# Editing a nanobody against a bacterial ThiS family protein

Our target is a small bacterial protein of the ThiS family. The site we are looking at spans a face of its beta sheet, the neighbouring loops and the C-terminal tail.

Here is the target: MPTVHFTANLQRHVACPTTTVEGATVGEVLAAVFDQNPRLRGYVLDEQGAVRKHMNVFVDGQQIRDRVGLGDAVTPASEIYVIQALSGG

And here is our starting nanobody: EVQLVESGGRLVRTGGSLRLSCAASGSVSSAGLFGWFRQAPGKEREVVALIKLKENSPWHADFVKGRFTISRDNAKNTVYLQMNSLKPEDTAVYYCAAFSPDPQDMYWGQGTQVTVSS

Nothing here is measured in a lab: the structures are predicted, and each outcome is a computed judgement of the interface. Numbering runs sequentially along each chain, with no antibody scheme.

At the outset, the binder's Val47, Leu50 and Trp59 gather around target Phe58, while its Leu33 and Phe99 meet target Tyr81. Each candidate is an edited copy of the best binder so far, which we call the parent sequence.

## Leu33 to Ser

We begin in CDR1 with Leu33 to Ser, and predicted affinity falls. Leucine rests against target Tyr81, whereas with serine the binder cannot be placed reliably. A small polar group is probably a poor cover for that ring.

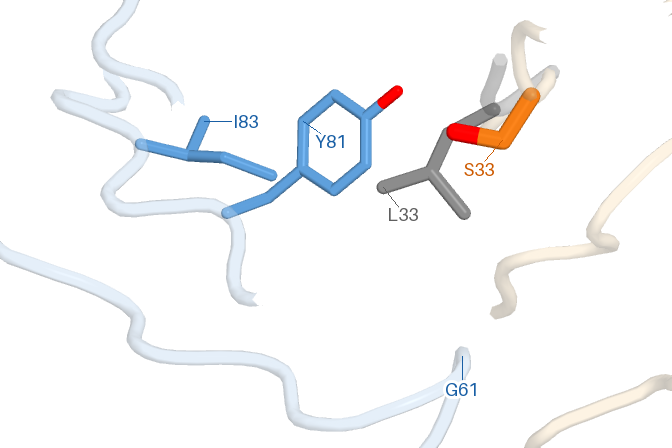
Leu33 to Ser is overlaid on the parent's pose, with the old side chain gray, the new one orange, and target Gly61, Tyr81 and Ile83 blue. Dashes in these pictures mark polar contacts in a single prediction; the text follows the consensus of the predictions, so the two can differ.

## Trp59 to Val

With Trp59 to Val, in CDR2, the modelled interface deteriorates. Tryptophan spans target Phe58, Gln62 and Gln63. Valine seems too short for that job, though the pose is too uncertain to confirm it.

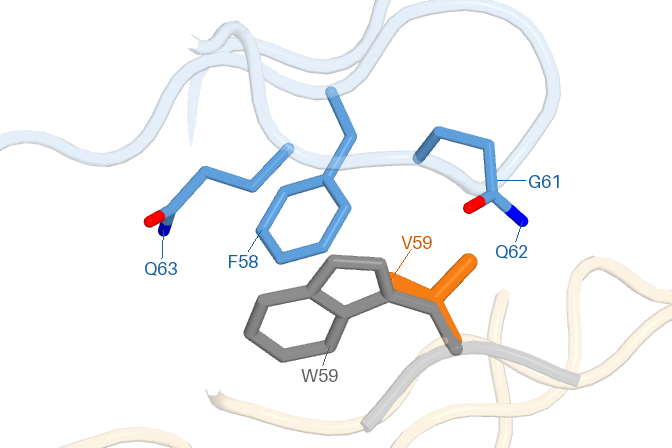
Trp59 to Val is overlaid on the parent's pose beside target Phe58, Gln62 and Gln63.

## Leu50 to Tyr

Leu50 to Tyr, also in CDR2, lowers predicted affinity. Leucine touches target Phe58, and no dependable arrangement emerges with tyrosine. Perhaps the larger ring crowds this spot.

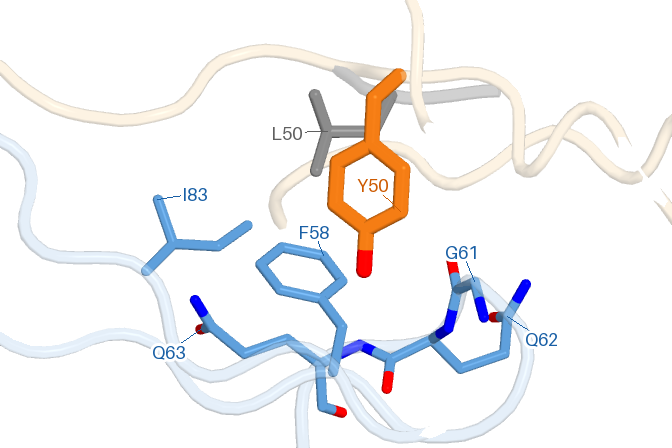
Leu50 to Tyr is overlaid on the parent's pose near target Phe58 and Ile83.

## Trp59 to Phe and Phe99 to Tyr

Now we pair Trp59 to Phe with Phe99 to Tyr in CDR3, and predicted affinity falls. The original rings lie on separate patches, one around target Phe58 and the other at target Thr7 and Tyr81. With both changed and no trustworthy pose, we cannot assign blame.

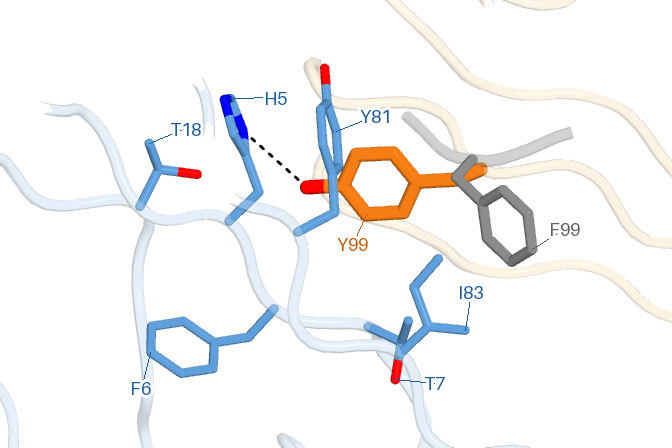
Phe99 to Tyr is shown near target His5, Thr7, Thr18 and Tyr81.

## Asp102 to Pro

The modelled interface deteriorates with Asp102 to Pro. This CDR3 aspartate has no steady partner, and the candidate's placement is uncertain, so contacts offer no explanation. Proline may restrict the loop's shape.

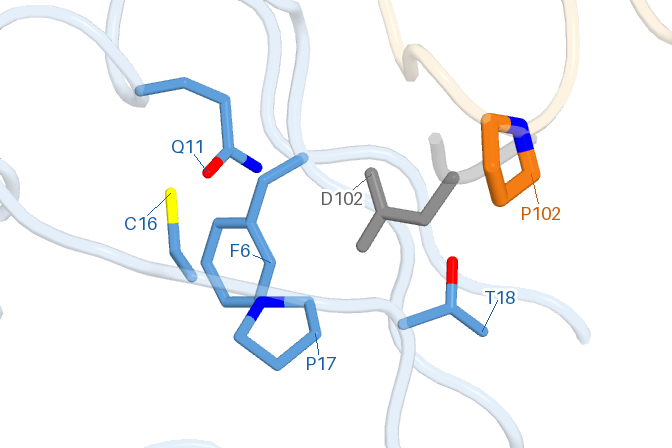
Asp102 to Pro is overlaid on the parent's pose near target Gln11, Pro17 and Thr18.

## Leu33 to Gly

Next comes Leu33 to Gly, and predicted affinity drops. Glycine removes the side chain that meets target Tyr81, and again no clear pose appears. Together with serine, this suggests that nonpolar bulk matters here.

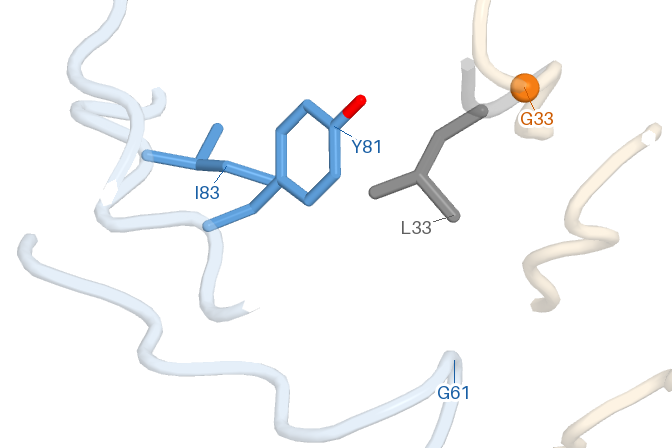
Leu33 to Gly is overlaid on the parent's pose beside target Tyr81 and Ile83.

## Glu55 to Asn

Glu55 to Asn, in CDR2, raises predicted affinity, and this candidate becomes the parent sequence. Neither residue holds a steady contact, so the reason is unclear. Removing a negative charge might ease the loop's approach to target Asp60 and Glu79.

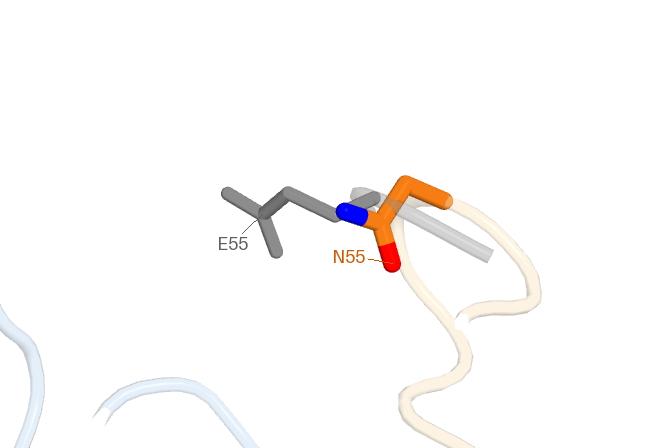
Glu55 to Asn is shown with no target residue close enough to draw.

## Lys52 to Phe

With Lys52 to Phe, the modelled interface improves, and we carry the edit forward. This CDR2 lysine forms a salt bridge with target Glu79 in the starting design, but in the parent sequence it only leans on target Asp60. Phenylalanine reaches target Phe58, Gly61, Tyr81 and Ile83, a largely nonpolar patch that plausibly suits a ring better than a charge.

Notice the framework too. Binder Arg45 and Val47 gain backbone-to-backbone hydrogen bonds with Ser87 and Ala85, respectively, in the target's tail, while binder Phe37 leaves that alanine. Let's call these the tail bonds.

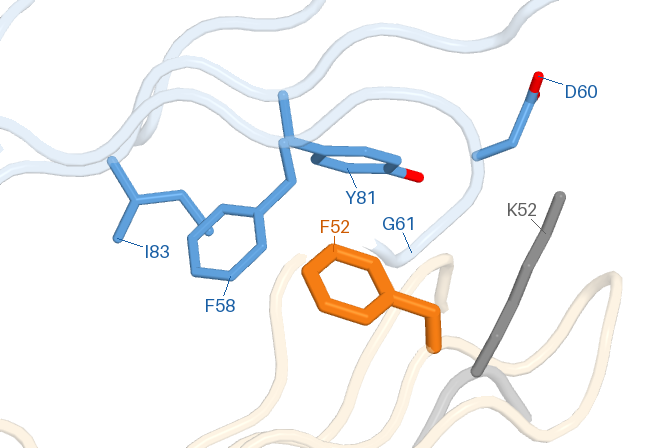
Lys52 to Phe is shown among target Phe58, Asp60, Gly61, Tyr81 and Ile83.

## Pro101 to Asn

Pro101 to Asn, in CDR3, brings predicted affinity down. Proline sits against target His5, while asparagine hydrogen bonds to target His5 and Tyr81. However, the tail bonds disappear, and the new polar contacts apparently do not repay what is lost.

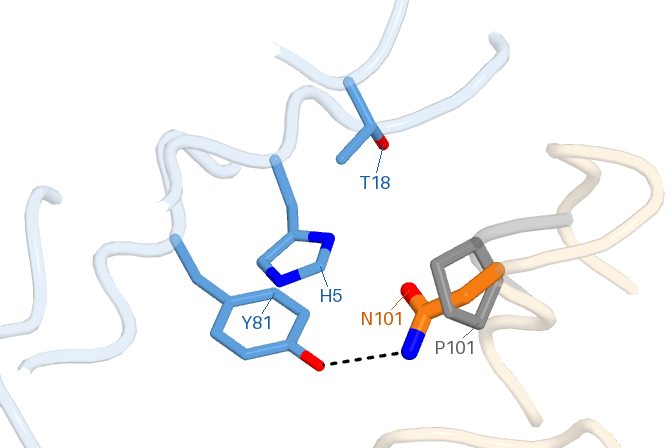
Pro101 to Asn is shown with target His5, Thr18 and Tyr81.

## Ser57 to Lys and Gln104 to Ser

When we combine Ser57 to Lys with Gln104 to Ser, the modelled interface deteriorates. In CDR2, position 57 touches target Gly61 either way. In CDR3, glutamine hydrogen bonds to the backbone of target Phe6, Cys16 and Thr18, whereas serine bonds to the side chains of target Gln11 and Thr18. The tail bonds also go. Serine's shorter reach may matter, but neither edit is tested alone.

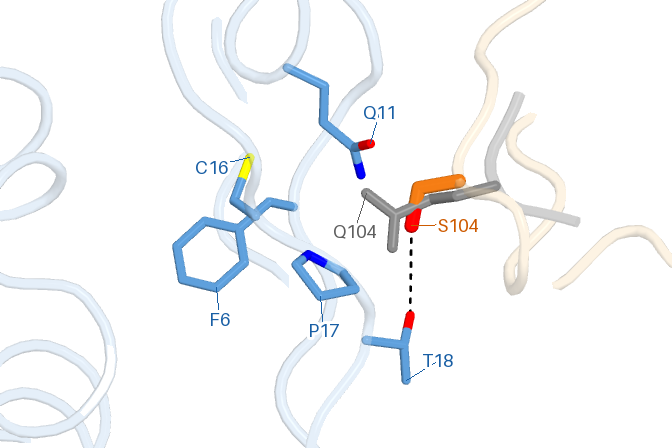
Gln104 to Ser is shown with target Phe6, Gln11, Cys16 and Thr18.

## Phe99 to Leu and Gln104 to Leu

Take Phe99 to Leu together with Gln104 to Leu, and predicted affinity falls sharply. Phenylalanine covers target His5, Phe6, Thr7 and Tyr81, of which its replacement keeps only Tyr81. Binder Leu104 touches target His5 but cannot make glutamine's hydrogen bonds, and the tail bonds are lost. Giving up packing and polar anchoring at once may explain the size of the drop.

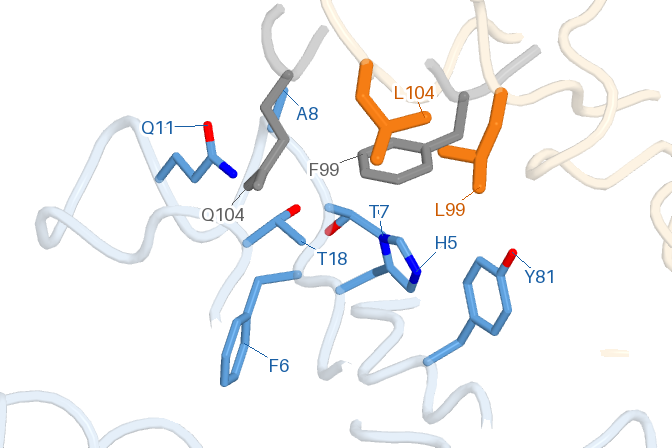
Phe99 to Leu and Gln104 to Leu are shown near target His5, Phe6, Thr18 and Tyr81.

## Trp59 to Tyr

For Trp59 to Tyr, predicted affinity falls. Both rings contact target Phe58 and hydrogen bond to target Gln63, so the local contacts do not explain it. Farther away, binder Leu33 shifts from target Tyr81 to Ile83 and the tail bonds vanish, suggesting that the binder sits differently.

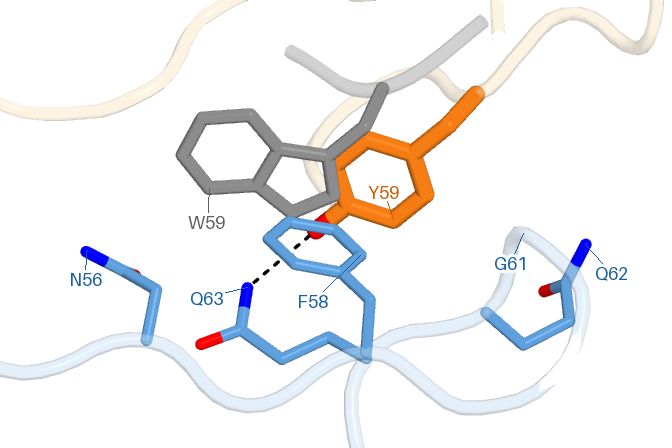
Trp59 to Tyr is shown beside target Phe58 and Gln63.

## Phe99 to Leu and Pro101 to Thr

The modelled interface deteriorates with Phe99 to Leu plus Pro101 to Thr. Threonine preserves proline's contact with target His5, but leucine again reaches only target Tyr81. The tail bonds break, and binder Phe52 loses target Ile83. The missing ring is a reasonable suspect, although the pairing leaves that open.

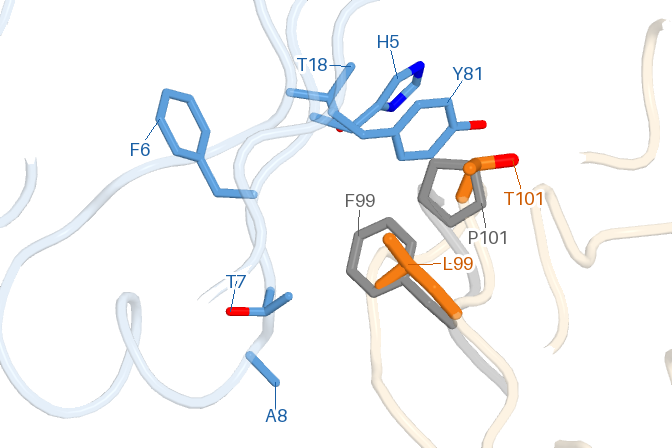
Phe99 to Leu and Pro101 to Thr are shown near target His5, Thr7 and Tyr81.

## Phe99 to Tyr and Asp105 to Gly

Phe99 to Tyr comes with Asp105 to Gly, and predicted affinity rises, so both CDR3 edits enter the parent sequence. Tyrosine gives up target Phe6 and Thr7, stays against His5 and Tyr81, and adds hydrogen bonds to target His5 and Thr18. The aspartate only grazes target Ala8, and glycine has no steady partner. In CDR2, binder Lys54 gains a hydrogen bond to the backbone of target Ala77, and binder Asn55 meets target Asp60.

The added hydroxyl is an appealing explanation, but glycine may also help the loop settle. Remember that the same tyrosine fares poorly alongside Trp59 to Phe in an earlier background.

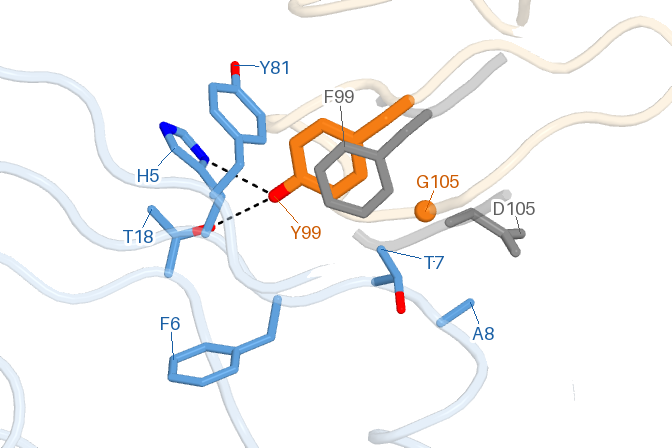
Phe99 to Tyr and Asp105 to Gly are shown with target His5, Ala8, Thr18 and Tyr81.

## Asn55 to Asp and Tyr99 to Phe

Asn55 to Asp with Tyr99 to Phe lowers predicted affinity. Aspartate loses the contact with target Asp60, possibly through charge repulsion. Phenylalanine resumes its earlier packing without the hydrogen bonds to target His5 and Thr18, and the tail bonds go too. This fits our reading of both positions without separating them.

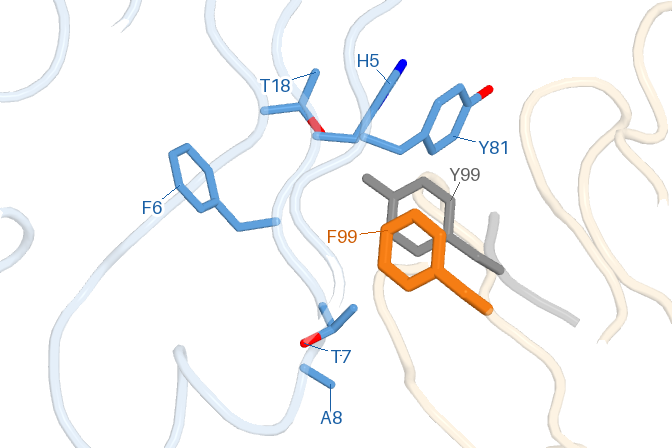
Tyr99 to Phe is shown with target His5, Thr18 and Tyr81.

## Trp59 to Leu

With Trp59 to Leu, the modelled interface deteriorates severely. Leucine touches target Phe58 and Gln62 but loses both packing and hydrogen bonding with target Gln63. The tail bonds are absent as well. Given the other replacements here, tryptophan's broad ring and its hydrogen bond donor may both count.

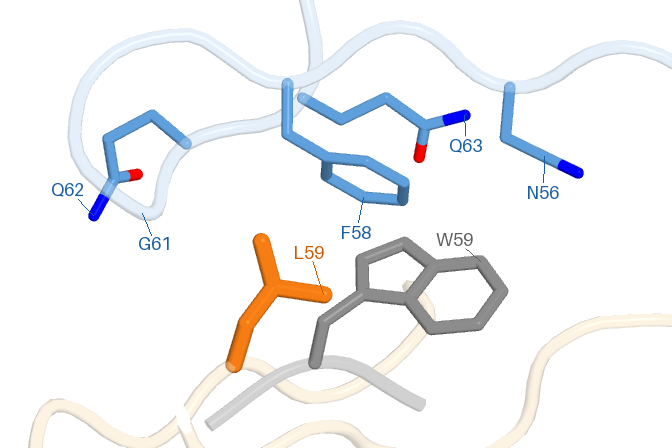
Trp59 to Leu is shown beside target Phe58, Gln62 and Gln63.

## Phe52 to Lys and Gln104 to Tyr

We put Phe52 to Lys together with Gln104 to Tyr, and predicted affinity falls steeply. Lysine merely brushes target Gly61 and Tyr81, vacating most of the ring's patch. Tyrosine keeps a backbone hydrogen bond to target Phe6 but trades target Cys16, Pro17 and Thr18 for Thr7, Ala8 and Gln11. The binder shifts and loses its tail bonds, and either edit could be responsible.

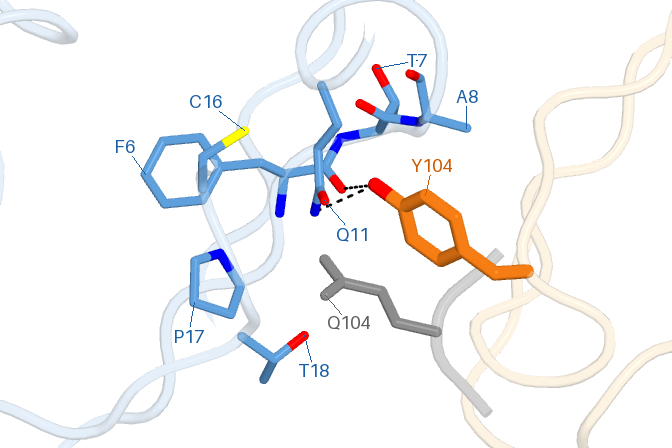
Gln104 to Tyr is shown among target Phe6, Ala8, Gln11, Cys16 and Thr18.

## Pro101 to Val

Pro101 to Val leaves predicted affinity essentially unchanged, so the parent sequence keeps proline. Both residues rest on target His5, which suggests that a compact nonpolar side chain is enough.

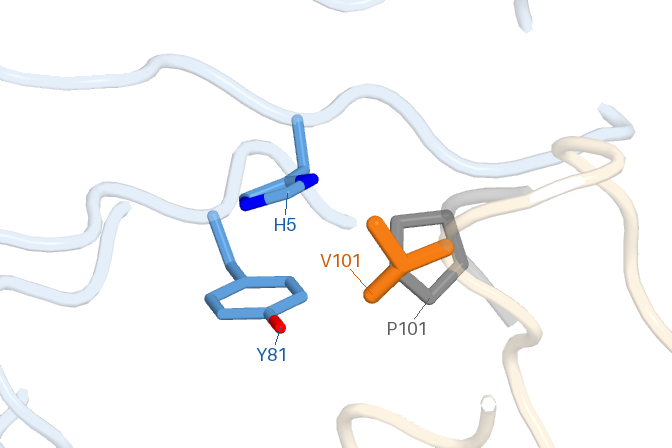
Pro101 to Val is shown with target His5 and Tyr81.

## Glu55 to Asn, Lys52 to Phe, Phe99 to Tyr and Asp105 to Gly together

Our best design carries these four edits. Its interface is modelled with confidence, and its predicted affinity is far above that of the starting nanobody.

Here is its sequence: EVQLVESGGRLVRTGGSLRLSCAASGSVSSAGLFGWFRQAPGKEREVVALIFLKNNSPWHADFVKGRFTISRDNAKNTVYLQMNSLKPEDTAVYYCAAYSPDPQGMYWGQGTQVTVSS

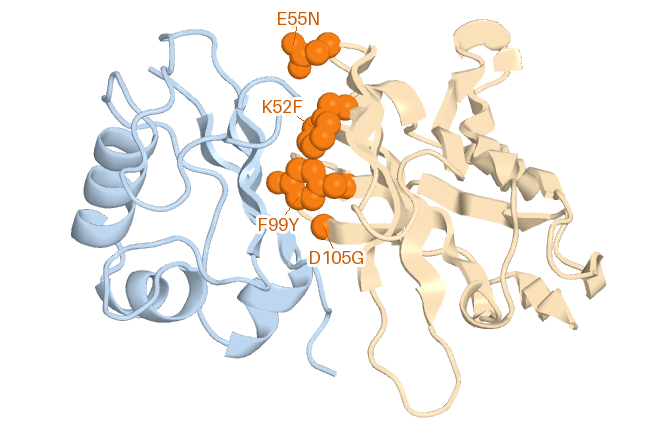
The whole final complex has the target in pale blue, the binder in pale orange, and side chains that differ from the start as orange spheres.

So what does this target want? The predictions favor nonpolar cover over its Phe58, Tyr81 and Ile83, supplied by the binder's Leu33, Leu50, Phe52 and Trp59, with the tryptophan also hydrogen bonding to target Gln63. They favor proline or valine at binder position 101, and a neutral asparagine at 55 beside target Asp60.

On the less direct evidence of paired edits, they favor binder Tyr99, accompanied by Gly105, against target His5 and Thr18, and binder Gln104 reaching the target's backbone. They disfavor shrinking binder positions 33, 59 or 99, putting tyrosine at 50, or placing lysine at 52 or an acid at 55. Finally, they favor a pose that keeps binder Arg45 and Val47 bonded to the target's tail, so be wary of new local contacts that come at the expense of that pairing.